# Substitutions in a nanobody designed against an NAD(P)-binding domain-containing protein

The target is an NAD(P)-binding domain-containing protein from Leotiomycetes.

Target sequence (possibly a single domain): MLPIIGFFGATGGCAAACLAYCLREGYTCTALVRNADKLTKLLSAHDISASTIAAQLTVIVGNVKNAEDVRKTLFSNSGSCVDIVISGLGAAPTWKAGALVPSIDDPTVCTEATTLILSTLRAGLGDTPKQKPFIAVISTTGMSEHGRDIPLLYVPLYHWLLKVPHKDKKAMEELIIGAKDEGLIRDYCSVRATLLTDGEELGMGKIRAAVEGEDNLGEGAIGYTISRRDVGLWIFEEIVKKYQVGETTEEGRPVRGIARITY

Starting nanobody, numbered sequentially along the chain: QVQLVESGGGLVQPGGSLRLSCAASGFTFKDYTMNWVRQPPGKGLEWVSDITSNPPVTTYVDSVEGRFTIIRDNDKKMVYLQMTSLKTEDTAVYYCAKDLGLPDIPLFEHEGQGTQVTVSS

Structure prediction before any mutation:
């Protein structure tokens, strides 16, 4: 039986690519979006037919800060929870006069949405849940506590320009780790990607990946860019396809922990 | 080095149309999301529209939805903004901008001098 996957931030390029892979391969999905037309355009551009969307995708039009919208994304009408949650949430830019970089319109969106997702899971799963979801979140490099995880040329950019987004993404990751530690979720993966391009899918053979705490950070998966299509492919291949409903074996398990990916 | 050169602005009456152009060089154009931003008189920069490359998908700020169309030509390394039903509040310097590619954090470079659009009776 294939896992059921719930998407947050599905109109983000990485999440949309992953969703397209899931639908193409016969998976049943839910997605919470603010704009259904944007999601439809993205999926059509990924060559997903309208008949596939109608058969396999439930679109919830709403807001990640609305508890009922989140609940409808995570739980079926019968009360069954999705097996995998994939979150590609991020803030939108707002430019201020004279600024060299845009302002973040919602500096805590990832933290607030994740808090609501976890509280909704806690309410819907009960004290002895039969099923706990695996949660994958899309994050960014430049946050490692195990040494430098970005190229040296990027250090001024990450230090001065990304403090607010990094705080939000770091707090989101801490919430997910805590949820695993308290037994609310089955496990997690935070997918920390480098700078994203709209480039061609180069394939799994071109993607370098390293899990924090397991690799030599001086040489493992430090790079400059990766395409959004390849981030989506990596999440599909290493998390969605490797997930087994009910049980997890040592081999064929989803990647867990904080994973850094790049070319 | 990244170079973005905007053109096609001018004076137009309300209800009129203009097509802005942006010539890009110095980077792999087809690999990046391209944006239009504008700066109204005495105000800060406002994001207007973007277009991704693979797949090509357009997004617009609400105030221009249905009136403006962003178009890209990867072979010519050009991005365009077709503006119709122009209003006086569309008066601004328009800039073309390349996405920097931060995950879920849209930052971009602005390198050109922009092109002035003035909508006035």
């Amino acid at each position: 039986m294939l896992p059921i996957i719930g998407f947050f931030g599905a109109t983000g390029g990485c999440a949309a690519a992953c969703l397209a892979y899931c639908l193409r391969e016969g998976y049943t999905c839910t997605a919470l979006v603010r704009n259904a037309d944007k999601l439809t355009k993205l999926l059509s551009a990924h060559d997903i037919s309208a008949s596939t969307i109608a058969a396999q995708l439930t679109v919830i039009v709403g807001n990640v800060k609305n508890a009922e919208d989140v609940r409808k994304t995570l739980f079926s009408n019968s009360g069954s929870c999705v097996d995998i949650v994939i979150s590609g949430l991020g803030a939108a830019p707002t430019w201020k006069a004279g600024a060299l970089v845009p302002s973040i319109d919602d500096p805590t969106v990832c933290t607030e949405a994740t808090t609501l997702i976890l509280s909704t899971l806690r309410a819907g799963l009960g004290d002895t849940p039969k099923q706990k979801p695996f949660i994958a979140v899309i994050s960014t490099t430049g946050m490692s506590e195990h040494g430098r995880d970005i190229p040296l040329l990027y250090v001024p950019l990450y230090h001065w320009l990304l403090k607010v987004p990094h705080k939000d993404k770091k707090a989101m990751e801490e919430l997910i780790i805590g949820a695993k530690d308290e037994g609310l979720i089955r496990d997690y993966c935070s997918v920390r990607a480098t700078l994203l391009t709209d480039g061609e899918e180069l394939g799994m053979g071109k993607i370098r990946a390293a899990v924090e705490g397991e690799d030599n950070l001086g040489e493992g998966a430090i790079g400059y860019t990766i395409s959004r299509r390849d981030v989506g492919l990596w999440i599909f291949e290493e998390i969605v396809k490797k997930y087994q409903v009910g049980e997890t074996t040592e081999e064929g398990r989803p990647v867990r922990g904080i994973a850094r990916i790049t070319y | 080095q990244v170079q973005l050169v905007e053109s096609g602005g001018g004076l137009v009456q309300p209800g009129g149309s203009l097509r802005l152009s942006c010539a890009a060089s110095g980077f792999t154009f087809k690999d990046y999301t391209m944006n239009w931003v504008r700066q109204p008189p005495g105000k800060g920069l406002e994001w207007v529209s973007d277009i991704t490359s693979n797949p090509p998908v357009t997004t617009y700020v609400d105030s221009v939805e249905g009136r403006f169309t962003i178009i890209r030509d990867n072979d010519k390394k050009m991005v365009y903004l077709q503006m119709t039903s122009l209003k006086t509040e569309d008066t601004a310097v328009y800039y073309c901008a390349k996405d920097l590619g931060l995950p879920d954090i849209p930052l971009f470079e602005h390198e050109g001098q922009g092109t002035q659009v003035t909508v006035s009776s």

All structures and binding outcomes described here are computational predictions, not measurements.

## Trial 1

The starting design, which serves as the first baseline, receives Thr52→Leu + Leu102→Phe. Binder Thr52 grazes target Asp198, and binder Leu102 rests against target Leu162 and Leu195. The variant scores about level with the baseline and is not kept. Leu52 makes only marginal contact, while Phe102 extends to target Leu157 and Tyr158. That added hydrophobic contact may be offset elsewhere, as binder Asn54 loses its backbone hydrogen bond to target Arg229 and binder Phe108 leaves target Trp95.

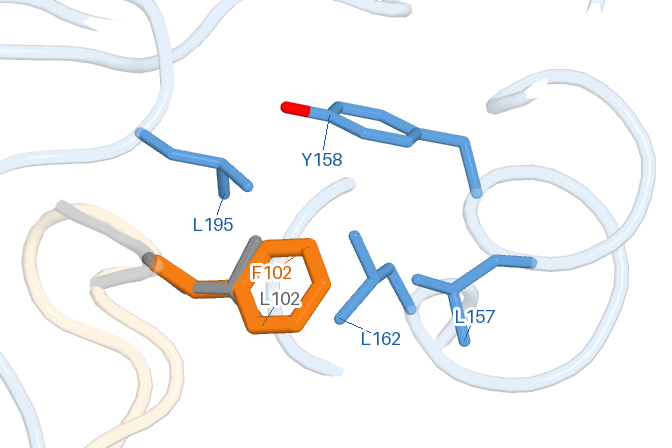
Leu102→Phe, with the old side chain in gray, the new one in orange, and target Leu157, Tyr158, Leu162 and Leu195 in blue. Throughout, dashed lines are the polar contacts of just the one model drawn; only those that persist from model to model count as bonds in the text.

## Trial 2

Lys30→His + Gly101→Val alters a lysine that skims target Asp198 and Glu200, and a glycine whose backbone hydrogen-bonds to that of target Leu196. The variant is predicted to bind worse and is dropped. It cannot be placed reliably on the target, so its contacts are unknown. A branched side chain at 101 may obstruct the close approach of the two backbones, although His30 could also contribute.

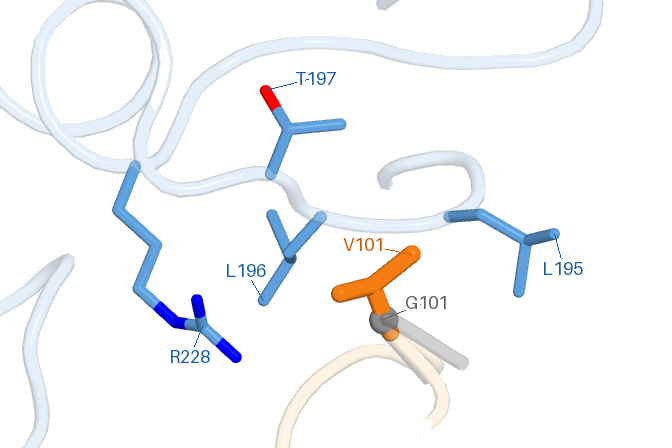
Gly101→Val beside target Leu195, Leu196, Thr197 and Arg228.

## Trial 3

The substitutions are Ser53→Asp + Asn54→Leu + Phe108→Tyr. Binder Ser53 hydrogen-bonds to target Asp198, Asn54 bonds to target Gly199 and Arg229, and Phe108 lies against target Trp95. This combination comes out behind in the prediction, and the baseline stands. No dependable binding geometry emerges. Plausibly, Asp53 repels the like-charged Asp198, and leucine cannot replace the hydrogen bonds of the asparagine amide.

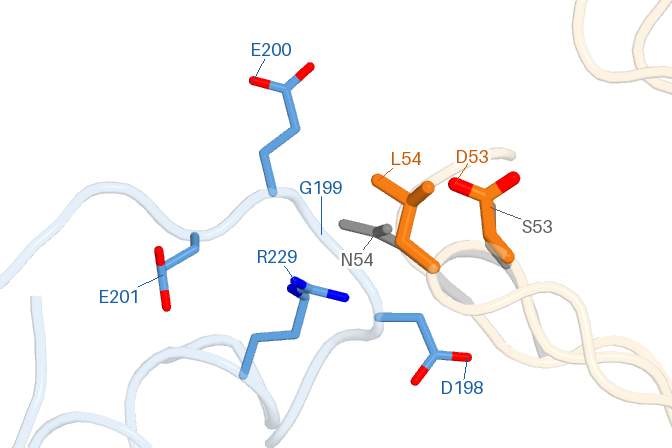
Ser53→Asp + Asn54→Leu near target Asp198, Gly199, Glu200 and Arg229.

## Trial 4

Asp99→Arg + Leu100→Arg + Phe108→Asp changes the nanobody's third binding loop. These residues respectively form a salt bridge with target Arg228, brush target Leu195 and contact target Trp95. The variant scores below the baseline and is set aside. Its placement is uncertain, but Arg99 would turn a charge pair into a repulsion, and Asp108 would offer a carboxylate to an aromatic surface.

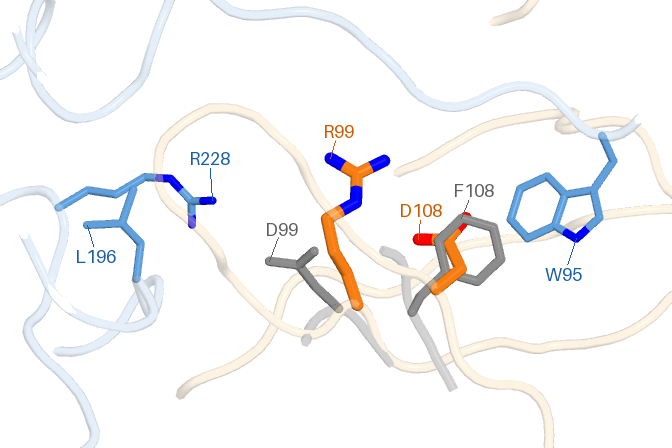
Asp99→Arg + Phe108→Asp with target Trp95, Leu196 and Arg228.

## Trial 5

This trial combines Asn54→Glu + Pro103→Leu + Asp104→Gly. Binder Asn54 hydrogen-bonds to target Gly199 and Arg229, Pro103 nestles among target Thr140, Ala193, Thr194 and Leu196, and Asp104 forms a salt bridge with target Lys169. Predicted binding is worse, so none is retained. Without a trustworthy model of the complex, the cause stays open. Glycine removes the charge pair, and losing a proline while gaining a glycine probably loosens the loop.

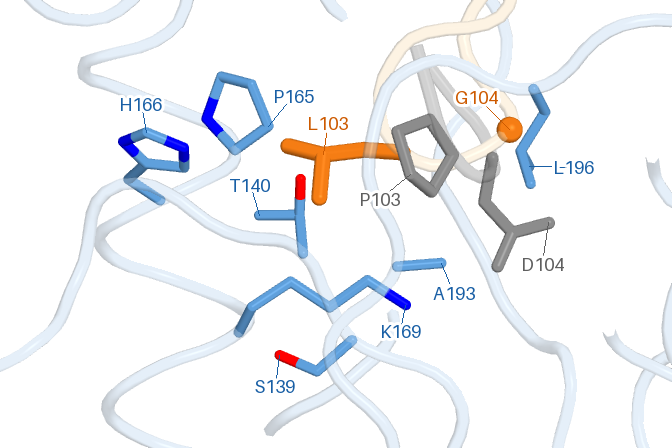
Pro103→Leu + Asp104→Gly among target Thr140, Pro165, Lys169, Ala193 and Leu196.

## Trial 6

In Lys30→Met + Gly101→Pro, the original lysine lightly touches target Asp198 and Glu200, and the glycine pairs with the backbone of target Leu196. The design comes out behind in the prediction and is discarded. Its position on the target is unresolved. Proline lacks an amide hydrogen and restricts backbone angles, so, like valine, it may disturb a pairing that glycine allows. The effect of Met30 cannot be separated.

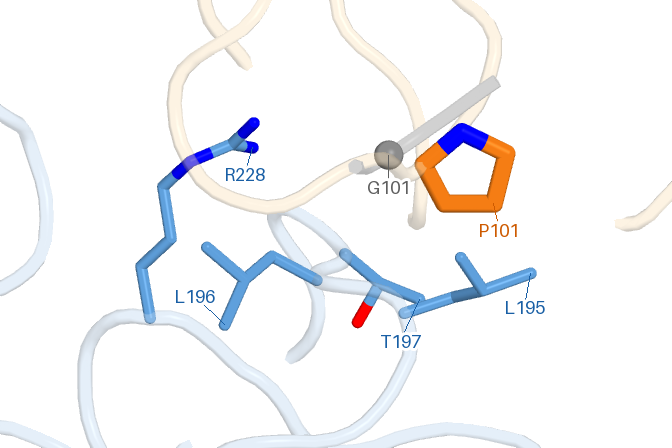
Gly101→Pro beside target Leu195, Leu196, Thr197 and Arg228.

## Trial 7

The single substitution Pro106→Ser replaces a residue that leans on Pro93 in a target loop. The variant is predicted to bind better and becomes the baseline. Ser106 forms a backbone-to-backbone hydrogen bond with target Ala91, as does binder Asp104. Asp104 also gains contact with target Thr140, and binder Ile105 with Ala91, although binder Asn54 loses a side-chain bond to target Arg229. Removing the proline ring frees a backbone amide, which likely lets this stretch pair with the target loop.

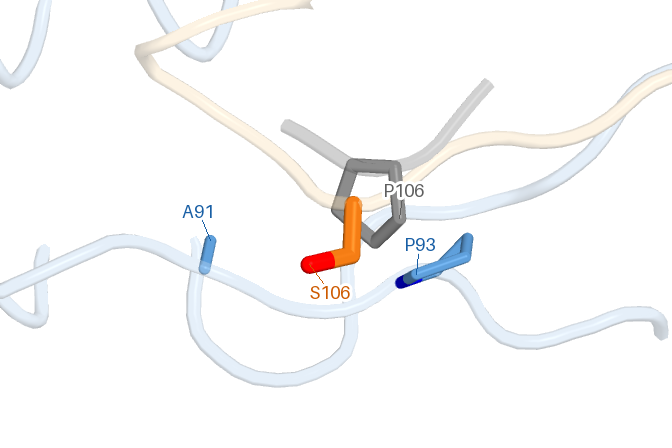
Pro106→Ser with target Ala91 and Pro93.

## Trial 8

Tyr32→Phe + Ser53→Tyr + Asn54→Asp is applied next. Binder Tyr32 contacts target Thr197, Ser53 hydrogen-bonds to target Asp198, and Asn54 bonds to target Gly199 and Arg229. The result scores far below the baseline and is not carried forward. No reliable complex is obtained. Tyrosine may be too bulky for the serine's place, and Asp54 would bring negative charge to a target loop that already holds Asp198 and Glu200.

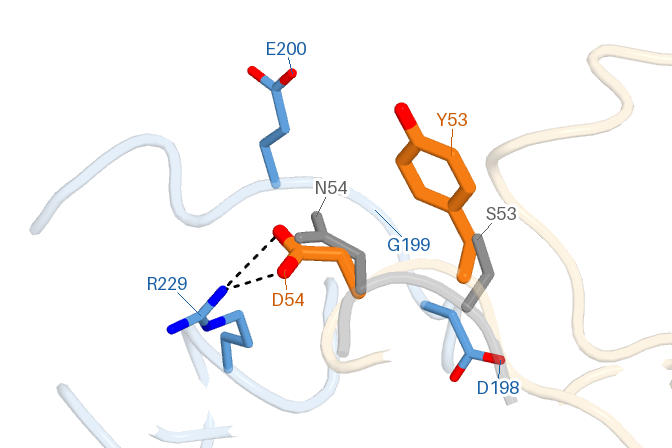
Ser53→Tyr + Asn54→Asp near target Asp198, Gly199, Glu200 and Arg229.

## Trial 9

The substitutions are Thr58→Ser + Leu102→Tyr + Asp104→Glu. Binder Thr58 grazes target Lys41, and Leu102 contacts target Leu162 and Leu195. Binder Asp104 pairs with the backbone of target Ala91 and lies against target Thr140, Pro165 and Lys169. The variant comes out far ahead in the prediction, and all three substitutions enter the baseline.

Tyr102 keeps the Leu162 contact, adds target Thr140, Pro165, His166 and Lys169, and hydrogen-bonds to the His166 side chain and the backbone of Pro165 and His166. Glu104 reaches target Gly12, Cys14 and Gly88 and forms a salt bridge with target Arg228. Binder Pro103 gains a backbone bond to Lys169, while Ser58 has no consistent contact. The tyrosine hydroxyl, which Phe102 lacked in trial 1, and the longer reach of glutamate are both plausible causes, but neither is tested alone.

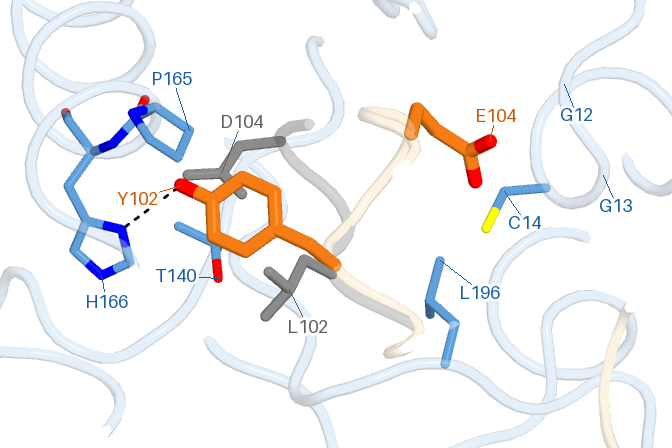
Leu102→Tyr + Asp104→Glu, with the old binder overlaid on the new pose, near target Gly12, Cys14, Thr140, Pro165 and His166.

## Trial 10

This trial introduces Asp31→Arg + Leu100→Phe + Pro103→Asn. Binder Asp31 pairs with the backbone of target Asp198 and touches target Gly199, while binder Leu100 contacts target Leu157. Pro103 fits against target Ser139, Thr140, Ala193 and Leu196 and bonds to Lys169. The variant is predicted to bind far worse and is dropped.

Arg31 preserves the backbone bond, and Phe100 shifts to target Leu162 and Leu195. Asn103 only skims the proline's site, and binder Tyr102 loses its bonds to the backbone of target Pro165 and His166. Proline may both fill that site and position its neighbor, though the other substitutions could share responsibility.

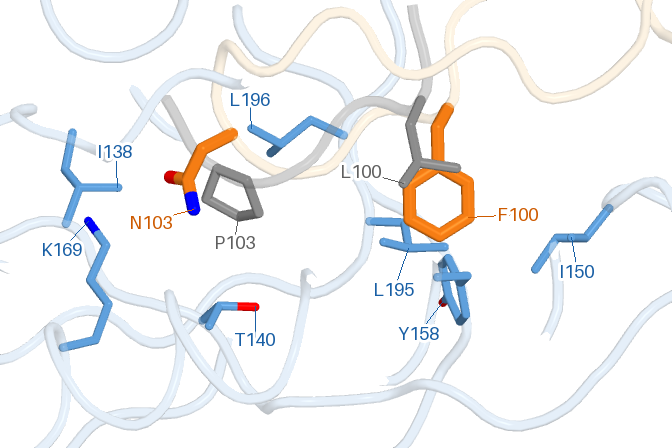
Leu100→Phe + Pro103→Asn with target Ile138, Thr140, Lys169, Leu195 and Leu196.

## Trial 11

Tyr102→Ile + Ile105→Phe replaces the tyrosine bonded to target Pro165 and His166, and an isoleucine touching target Gly90, Ile104 and Pro165. The pair scores below the baseline, which is retained. Ile102 contacts only target Leu162, and Phe105 rests on target Ala91 and Pro165. Binder Pro103 and Glu104 lose contact with target Ser139 and Cys14, respectively. Loss of the tyrosine's hydrogen bonds is a likely cost, and extra bulk at 105 may also displace the loop.

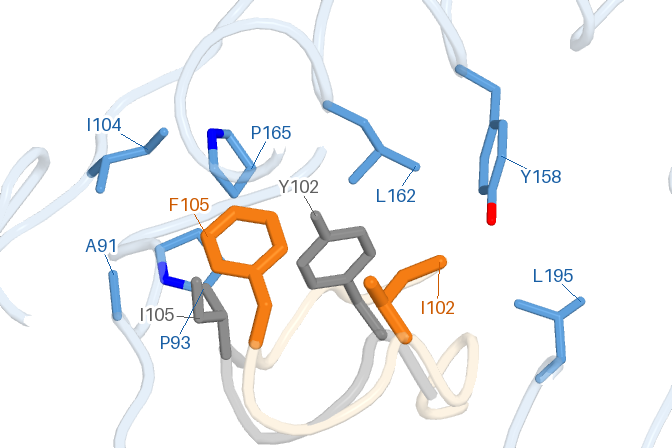
Tyr102→Ile + Ile105→Phe with target Ala91, Ile104, Leu162 and Pro165.

## Trial 12

Lys30→Ile + Gly101→Phe affects a lysine in slight contact with target Asp198 and the glycine bonded to the backbone of target Leu196. The design comes out far behind in the prediction and is not kept. It has no well-defined docking arrangement. As with valine and proline, the glycine's site may have no room for a side chain, with the caveat that position 30 changes in each case too.

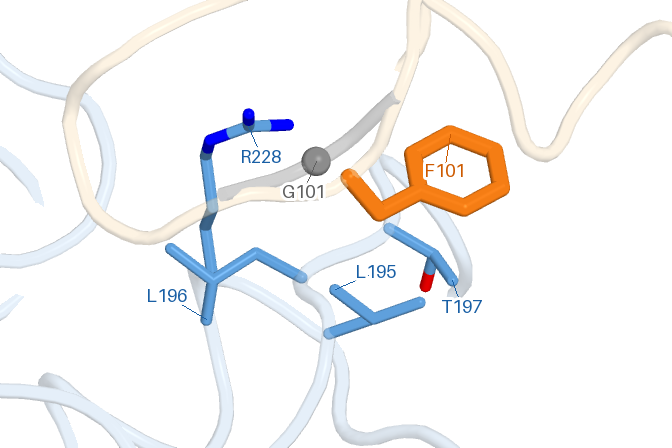
Gly101→Phe beside target Leu195, Leu196, Thr197 and Arg228.

## Trial 13

Thr28→Ile changes a binder residue with no persistent target contact. Predicted binding is about the same, and the baseline keeps threonine. Ile28 likewise stays off the target, which probably explains the neutral result. A contact appears elsewhere, between binder His110 and target Trp95, without evident benefit.

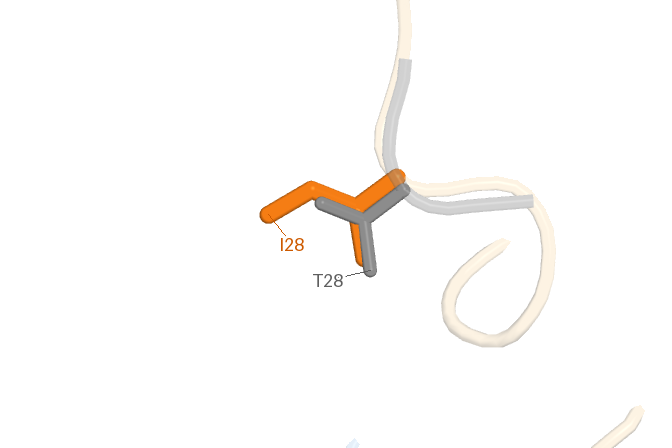
Thr28→Ile, with no target residue near enough to be drawn.

## Trial 14

In Asn54→Tyr + Tyr102→Asn, the original asparagine hydrogen-bonds to target Arg229, and the original tyrosine to target Pro165 and His166. The variant scores far below the baseline and is discarded. The modelled placement is too uncertain to show new contacts. Asn102 is probably too short to reproduce the tyrosine's bonds to the target helix, and a ring at 54 may disrupt the interaction with Arg229.

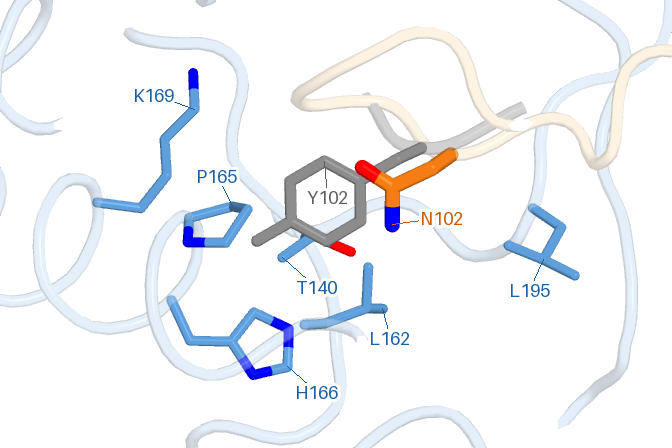
Tyr102→Asn with target Thr140, Leu162, Pro165, His166 and Lys169.

## Trial 15

The substitutions are Ser53→Thr + Leu100→Phe + Pro103→Tyr. Binder Ser53 bonds to target Asp198, binder Leu100 contacts target Leu157, and Pro103 sits among target Ser139, Thr140, Ala193 and Leu196. The combination is predicted to bind far worse, leaving the baseline unchanged.

Thr53 loses the hydrogen bond, while Phe100 still contacts Leu157. Tyr103 leaves the proline's partners and bonds to target Gly88, Leu89 and Arg228. Binder Tyr102 and Ser106 lose their bonds to target Pro165 and Ala91, respectively, and binder Asp99 approaches the like-charged Asp198. The large ring may gain its contacts by distorting the surrounding loop.

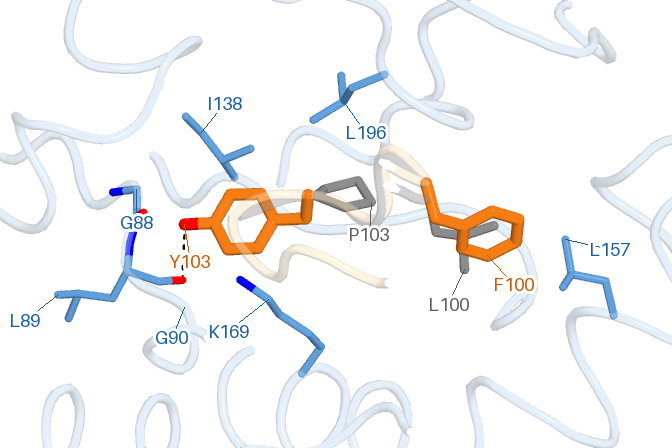
Leu100→Phe + Pro103→Tyr with target Gly88, Leu89, Gly90, Ile138, Leu157 and Lys169.

## Trial 16

Pro56→Val + Ile105→Val alters a proline with no stable target contact and an isoleucine lying against target Gly90, Ile104 and Pro165. The variant comes out ahead in the prediction, and both substitutions are kept. Val56 remains off the target, Val105 contacts target Ala91 and Ile104, and binder Ser58 gains a backbone hydrogen bond to target Lys41. The smaller residue may fit better at 105, or removing the proline may let the segment around Ser58 adjust.

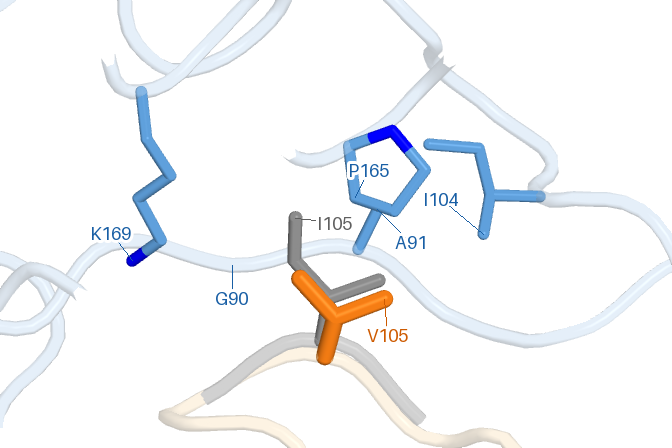
Ile105→Val with target Gly90, Ala91, Ile104 and Pro165.

## Final design and what the predictions favor

The best design carries Pro56→Val + Thr58→Ser + Leu102→Tyr + Asp104→Glu + Ile105→Val + Pro106→Ser. It is predicted to bind far better than the starting nanobody, and its interface is modelled with confidence.

Final sequence: QVQLVESGGGLVQPGGSLRLSCAASGFTFKDYTMNWVRQPPGKGLEWVSDITSNPVVSTYVDSVEGRFTIIRDNDKKMVYLQMTSLKTEDTAVYYCAKDLGYPEVSLFEHEGQGTQVTVSS

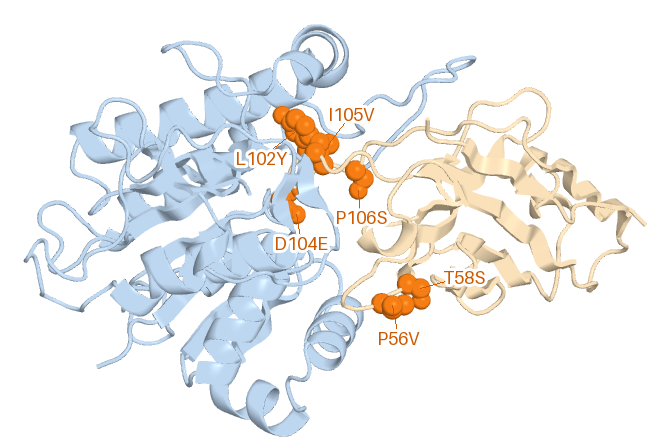
The final complex, with the target in pale blue, the binder in pale orange and side chains that differ from the start as orange spheres.

Binder residues 99–108 carry much of the modelled interface. The predictions favor an acid at 99 opposite target Arg228, glycine at 101 against the backbone of target Leu196, tyrosine at 102 bonding to target Pro165 and His166, and a compact proline at 103. In the final model, Glu104 bonds to the backbone of target Cys14 and Ala91, with its earlier salt bridge no longer evident. A small hydrophobic residue suits 105, a free backbone amide suits 106 beside target Ala91, and phenylalanine at 108 meets target Pro93 and Trp95. Only the gain at 106 is isolated by a single substitution, so the other preferences are inferred from combinations.

A second patch, binder residues 31–33, 53 and 54, holds target Thr197–Gly199 and Arg229, largely through hydrogen bonds. Here the predictions favor small, neutral, polar residues, with serine at 53 and asparagine at 54. They disfavor designs that put acids or bulky groups at those two positions, reverse the charge at 99, replace Gly101 or Pro103, or exchange Tyr102 for a shorter side chain.